# Fitting a minibinder to a peptidoglycan endopeptidase

The target is a peptidoglycan endopeptidase from Sphingomonadaceae, or possibly one domain of it. The site combines a helix, neighbouring strands and their surrounding loops, and the binder is a helical protein of 74 residues.

Target sequence: MEEVLGRARALIGVRFRLHGRDPATGLDCVGLVALAIARPDVGPRGYALRMDDPMRAAGWAAAADLMAGTGAAGEIVLLRPAAGQLHLGIANGSGGIVHADAGLGRVVERPGPLPWPVLARWRIKGEG

Starting binder: NKEEEERYEYYKKNEKKYLEKIKKSLKDHGFSEKEIKKILDLLSKNFSVFIILAEAYEKFPEEFIEYVRRYVRN

Predicted structure:
């Protein structure tokens, strides 16, 4: 868990880019999470986590062999910032997240409490 | 967060009920035994996945059926 959060924090300042998967050119929320969990090949093709369908996010988590989260730091957090929107971040352990923020144009750490509903939490196997 | 905890406890208490209802609905929609097993395996992958899918079944049953049909066909 500390390794996942540490990797996410190392990406703070990286430019936001819709569909971005490379920190040199930019990341979106999926790209940030993939790098934080050291699984850049993980996830369905493209858009599952940017659609308004939580079932696609659940399918991705199952395909990635993730475990249910417990509220700990370094977990993947699925959020609903608005109707028809899903978002991902890495839990910071204090009620906030590290995430790629489209509005700010870069990866930031947002302190808690989050103003959005949490739909799910996941953690990776073996890296805690 | 209290709302997250309440949602978790609701689905934990009702987990078996949802699995039985979903299994019956899948039979009624003509899914094969092999397809139903694959869908139930997905629902049992971890509890966060279960909550999302069970909630989708409850709130949007037609979208749920279409999603799992694509899942087993893919």

Every structure here is computed, and each mutation's effect is inferred from a prediction rather than measured. Mutations are always in the binder. Each candidate is built on and compared with the template, the best design so far, which stays in place unless a candidate ranks better.

## Along the target's strand

Binder E4 rests on target V118 and forms a salt bridge with R121. Binder R7 and S48 hydrogen-bond to the backbone of target L119 and R121, respectively. What do E4M, R7T and S48T do together?

Prediction: The candidate ranks far worse and finds no reliable placement. Removing the charge pair and shortening the arginine may loosen the hold on the strand.

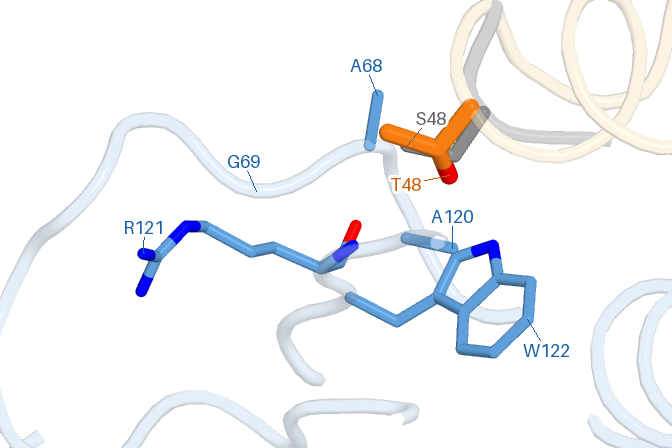
S48T overlaid on the template's pose near target A68, R121 and W122, with the old side chain gray, the new one orange and target residues blue. Each close-up shows one of several predicted models, with close polar atoms joined by dashes; the discussion ignores those that don't recur across predictions.

Binder L42 grazes target A62, S48 lies against target A68 and W122, and L53 and Y67 both touch target M55. How does a candidate with L42T, S48G, L53R and Y67L fare?

Prediction: Predicted binding is much weaker, with no dependable pose. Arginine brings charge to a nonpolar patch and glycine can destabilize a helix, though neither is tested alone.

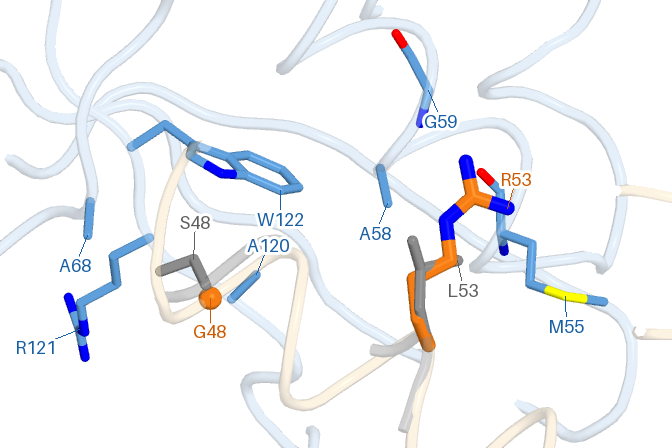
S48G and L53R overlaid on the template's pose near target M55, A58 and W122.

## The loop and the third helix

Binder N46, in a loop, hydrogen-bonds to target W122 and the backbone of L66. Binder L53 covers target M55 and A58. What follows from N46L and L53I?

Prediction: The candidate ranks about level, so the template stays. Binder L46 still touches target M67 and A68 without the hydrogen bonds, and I53 keeps leucine's partners. The pose shifts, bringing binder L42 onto target A58 and I52 onto target L78; these gains may offset the losses.

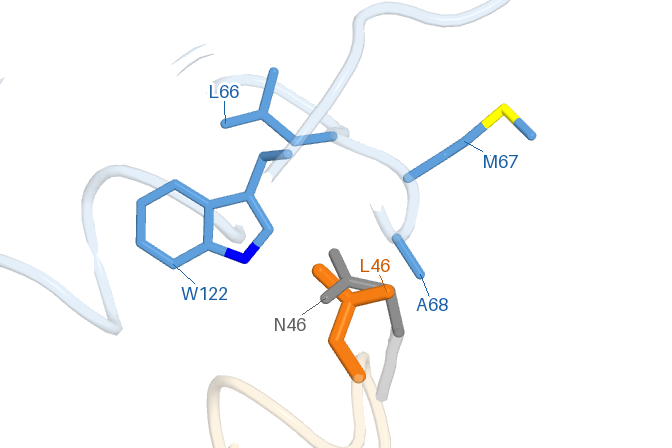
N46L beside target L66, M67, A68 and W122.

Binder I52 nestles among target P54, A58, A120 and W122, while binder F64 touches target M55. What if I52V and F64H join E4G and S48Q, at the positions holding target R121?

Prediction: This candidate is predicted to bind far more weakly, and its placement is uncertain. Lost nonpolar bulk, a missing salt bridge or crowding by glutamine could each contribute.

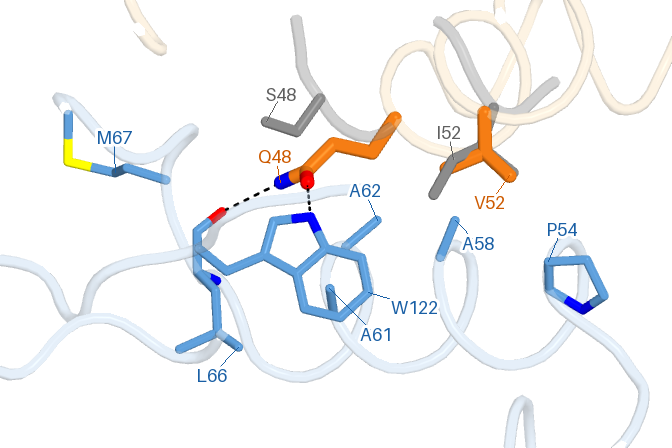
I52V and S48Q near target P54, A58 and W122.

Binder S48 and I52 both meet target W122, whereas binder D28 and R73 make no lasting contact. What is the effect of D28K, S48A, I52L and R73G?

Prediction: It comes out far behind in the prediction, without a trustworthy pose. Alanine cannot make serine's side-chain hydrogen bond, but the cause cannot be separated from the other mutations.

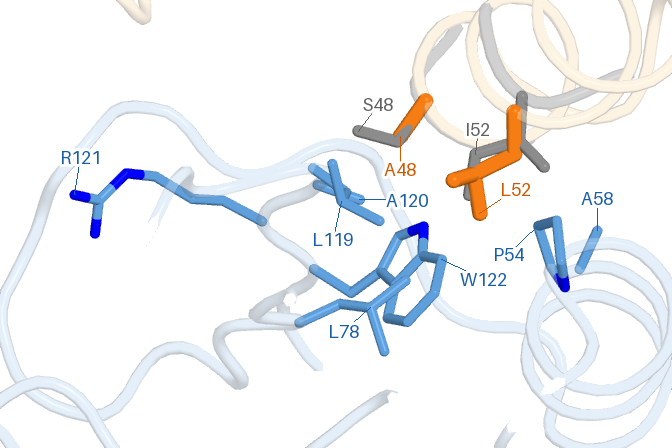
I52L and S48A near target A58, R121 and W122.

Binder V49 and I52 both sit against target A58 and W122, and binder A54 has no steady partner. Where do V49I, I52L and A54G lead?

Prediction: The candidate ranks worse. Binder I49 reaches further, to target A61 and A62, while L52 trades target P54 for L78. The contacts do not explain the decline; glycine may weaken the helix.

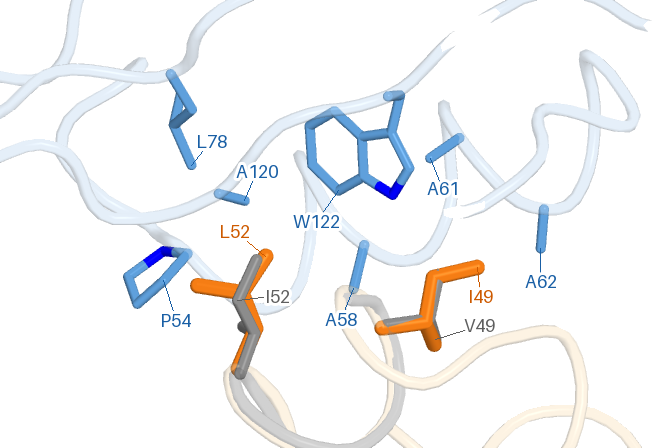
I52L and V49I among target A58, A61, A62, L78 and W122.

## The fourth helix and the loop

Binder A56 touches target M55. Binder Y67 lies on target M55 and R56 and hydrogen-bonds to the M55 backbone, while binder R73 has no steady contact. What do A56F, Y67R and R73N bring?

Prediction: The candidate is predicted to bind more tightly and becomes the template, carrying all three mutations forward. Binder F56 packs against target P54, and binder R67 forms a salt bridge with target D53 while still touching M55. Binder I52 moves from target P54 toward L78 and L119. A ring against proline and a positive charge beside aspartate are both plausible gains.

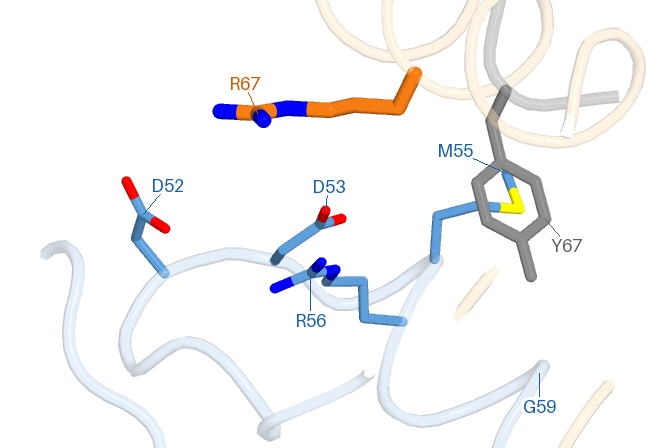
Y67R near target D52, D53, M55 and R56.

Binder R7 holds the backbone of target L119, N46 bonds to target L66 and W122, and Y71 touches target M55. How do the larger rings of R7Y, N46F and Y71W fare?

Prediction: Predicted binding is far weaker, and no pose is convincing. The rings may be too bulky, and phenylalanine cannot reproduce asparagine's hydrogen bonds.

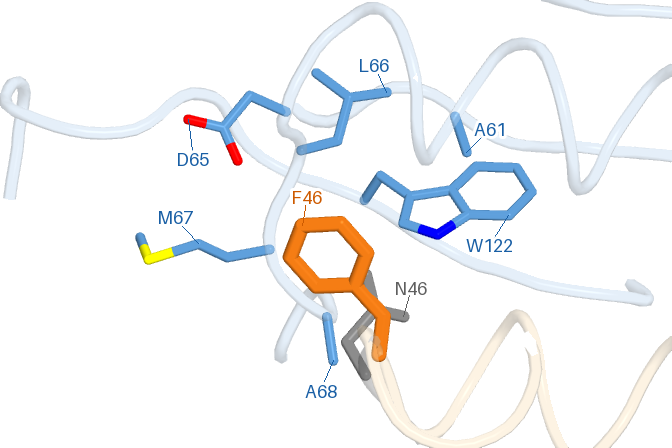
N46F overlaid on the template's pose near target L66, A68 and W122.

Binder N46 bonds to the backbone of target L66, while binder F60 has no steady contact. What happens when both turn acidic, through N46D and F60E?

Prediction: The candidate ranks much worse. Binder D46 keeps a bond to target W122 but loses L66 and A68, binder S48 lets go of target R121, and E60 gains no partner. Uncharged leucine was tolerated at 46, so negative charge near target D65 may matter more than the lost bond.

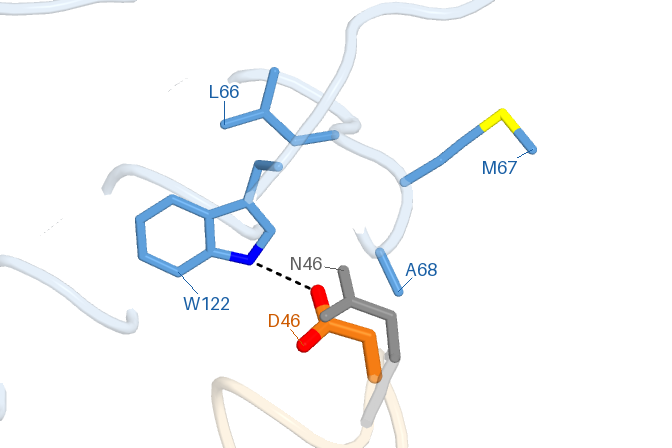
N46D beside target L66, A68 and W122.

Binder S48 and V49 flank target W122, R67 pairs with target D53, and Y71 touches target M55. What comes of S48A, V49I, R67Y and Y71F?

Prediction: It falls far behind in the prediction, with no settled placement. Tyrosine cannot form the salt bridge, a likely cost, although the other mutations blur the picture.

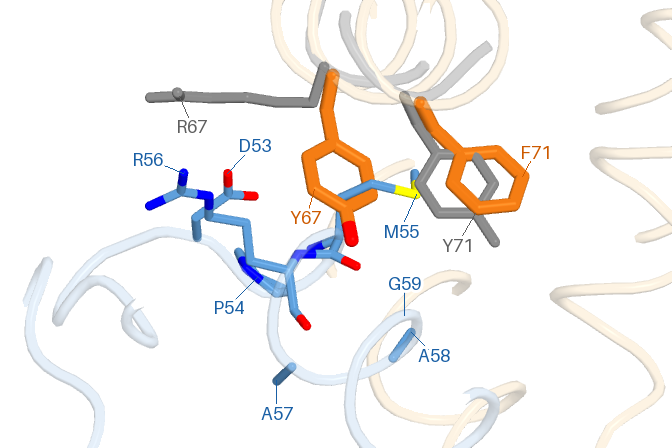
R67Y and Y71F overlaid on the template's pose near target D53, M55 and R56.

Binder I52 now contacts target A57, A58, L78, L119 and W122, and binder R67 touches target D53 and M55. What about just I52L and R67Y?

Prediction: The candidate is predicted to bind much more weakly and has no reliable pose. Leucine preserves nonpolar character, so suspicion falls on the lost charge. Tyrosine served in the starting design, but perhaps suits this template less well.

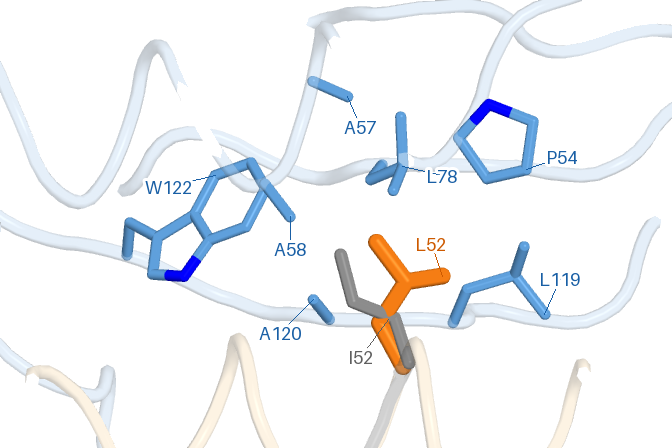
I52L among target A58, L78, L119 and W122.

## The flanks of the interface

Binder E4 pairs with target R121, E55 brushes target R80 and L119, and F56 lies on target P54. How do E4Y, E55A and F56Y change things?

Prediction: The candidate ranks far worse. Binder Y4 spreads along target V118 to R121 without a salt bridge, Y56 stays on target P54, and A55 has no steady contact. Binder R7 also stops packing against target L119. Broader contact apparently cannot make up for these losses.

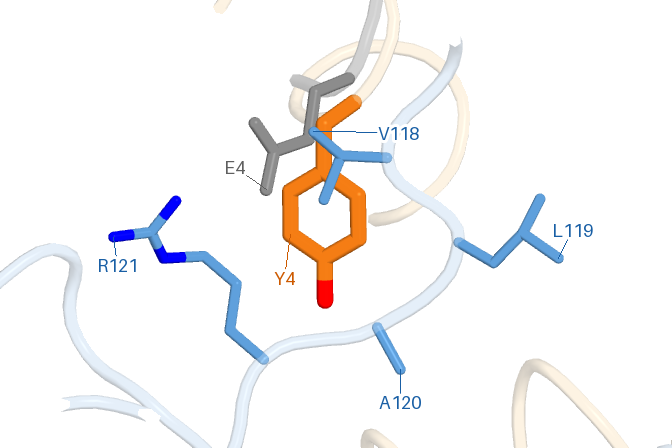
E4Y along target V118, L119, A120 and R121.

Binder S48 sits by target A68 and W122, E55 only skims the target, and N74 has no regular partner. What do S48E, E55A and N74Y yield?

Prediction: Predicted binding is much weaker, and the placement is unreliable. Glutamate may be too long and too charged for the space beside the tryptophan.

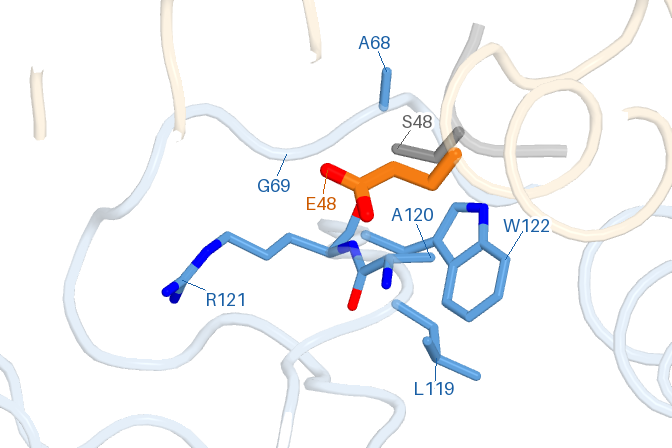
S48E overlaid on the template's pose near target A68, R121 and W122.

Binder L42 touches target A58, K45 forms a salt bridge with target D65 but lies near target K125, and F56 covers target P54. What is the result of L42M, K45E and F56W?

Prediction: It comes out far behind in the prediction, lacking a credible pose. Reversing the charge could ease repulsion from target K125, but it sets an acid against target D65, probably the greater cost. Tryptophan's bulk may also contribute.

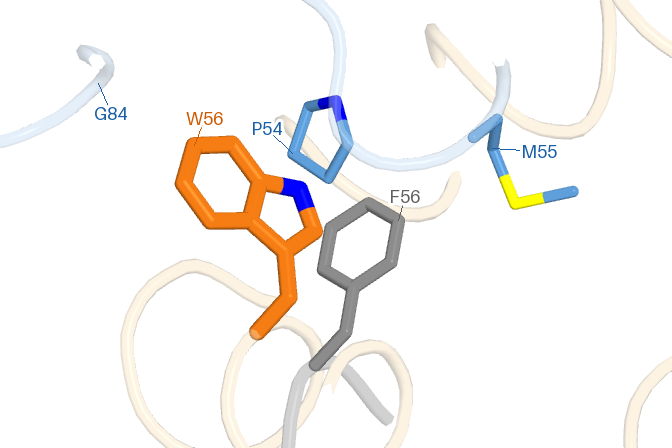
F56W near target P54, M55 and G84.

## Around target W122

Binder N46, V49 and I52 all meet target W122, and binder E4 pairs with target R121. How does a candidate carrying E4W, N46F, V49M and I52M do?

Prediction: It ranks much worse, with no dependable placement. The salt bridge and asparagine's hydrogen bonds become impossible, and flexible methionines may fit less snugly than branched side chains.

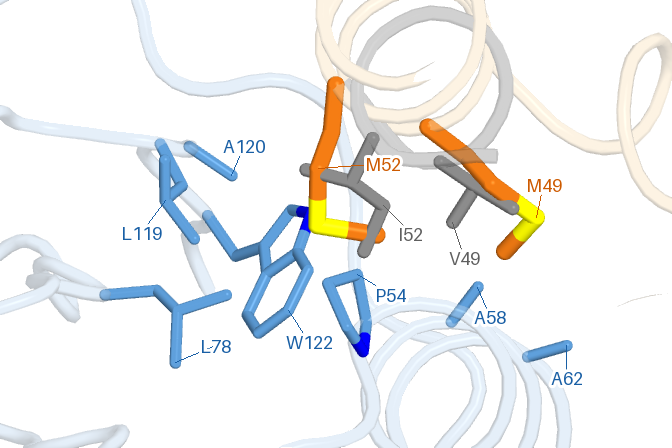
I52M and V49M near target A58, L78 and W122.

Binder N46 bonds to target L66 and W122, E55 grazes target R80, and R67 pairs with target D53. What do N46D, E55Q and R67Y do?

Prediction: The candidate is predicted to bind far more weakly, again without a clear pose. It adds an acid and removes a base near target aspartates, echoing earlier losses with N46D and R67Y.

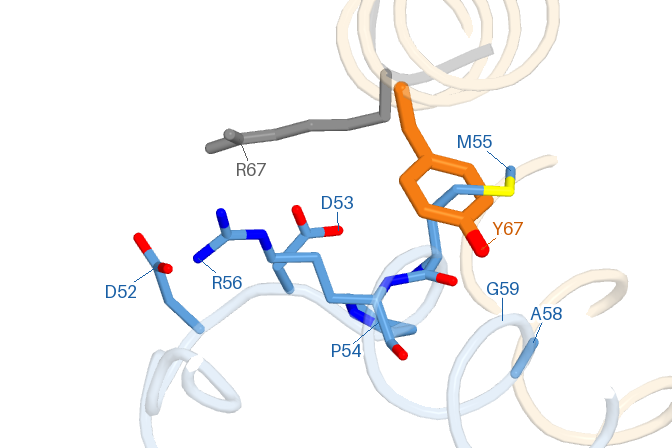
R67Y overlaid on the template's pose near target D52, D53 and M55.

Binder S48 bonds to the backbone of target R121, V49 touches target A58 and W122, and binder E33 and F60 have no steady contacts. Where do E33D, S48A, V49I and F60E leave the design?

Prediction: The candidate ranks better and becomes the template, with all four mutations. Binder A48 gives up the hydrogen bond but stays against target A68 and W122, while I49 extends to target A61 and A62. Fuller packing may be the gain, although D33 and E60, still without contacts, could act indirectly. S48A, V49I and F60E each appeared in losing candidates, so those losses did not rule them out.

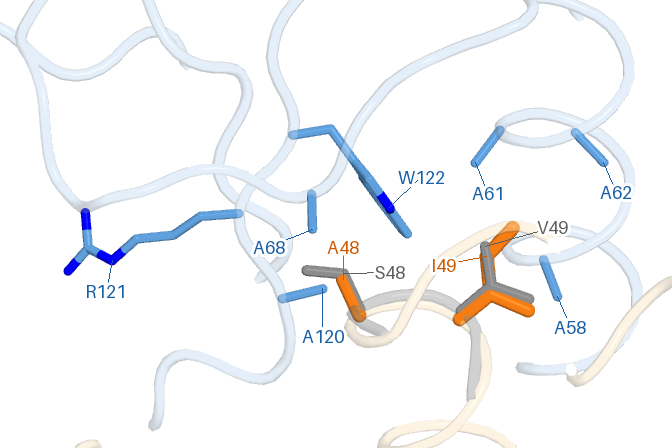
S48A and V49I among target A58, A61, A62, A68 and W122.

Binder I52 contacts target A58, L78, L119 and W122, and binder V68 touches target M55. What do I52L and V68A do here?

Prediction: Predicted binding is stronger, and both mutations are kept. Binder L52 holds the same partners and adds target P54, while A68 scarcely reaches target M55. Leucine may fill the pocket better in this setting, but its earlier losses suggest that any benefit depends on the surrounding residues.

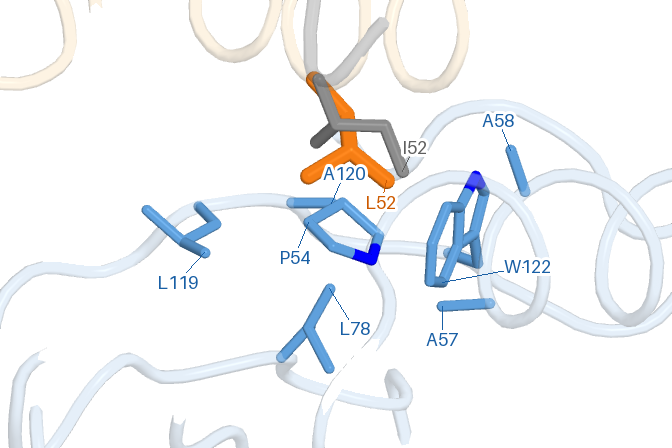
I52L among target P54, A58, L78, L119 and W122.

## What the target wants

That candidate is the best overall. It ranks far better than the start, and its predicted interface is confident.

Final binder: NKEEEERYEYYKKNEKKYLEKIKKSLKDHGFSDKEIKKILDLLSKNFAIFILLAEFYEKEPEEFIERARRYVNN

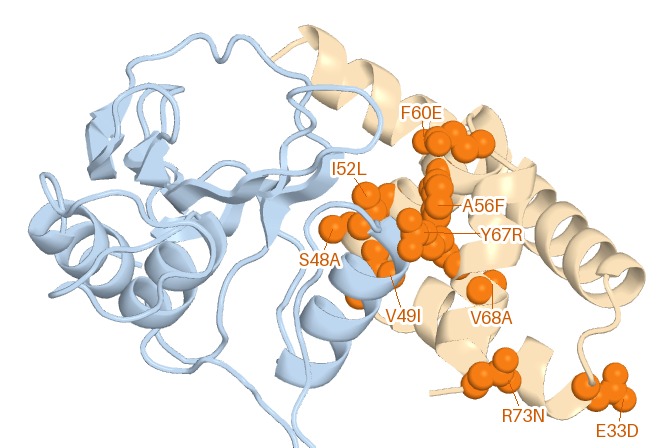
The final complex, with the target pale blue, the binder pale orange and side chains that differ from the start as orange spheres.

The predictions favor a nonpolar centre on the binder's third helix: a small residue at 48 against target A68 and W122, isoleucine at 49 along the target's helix, and leucine at 52 reaching target P54, L78 and L119. Binder L53, F56, F64 and Y71 cover the patch formed by target P54 and M55.

Around that centre, they favor complementary charges: binder E4 with target R121, K45 with target D65, and R67 with target D52 and D53. Binder R7 and N46 hydrogen-bond to the target's backbone, although leucine at 46 held level in one candidate.

They weigh against losing those charge pairs, placing aspartate or phenylalanine at 46, enlarging 48, and introducing glycine into the third helix. Because mutations always came in groups, each preference is an inference from combinations.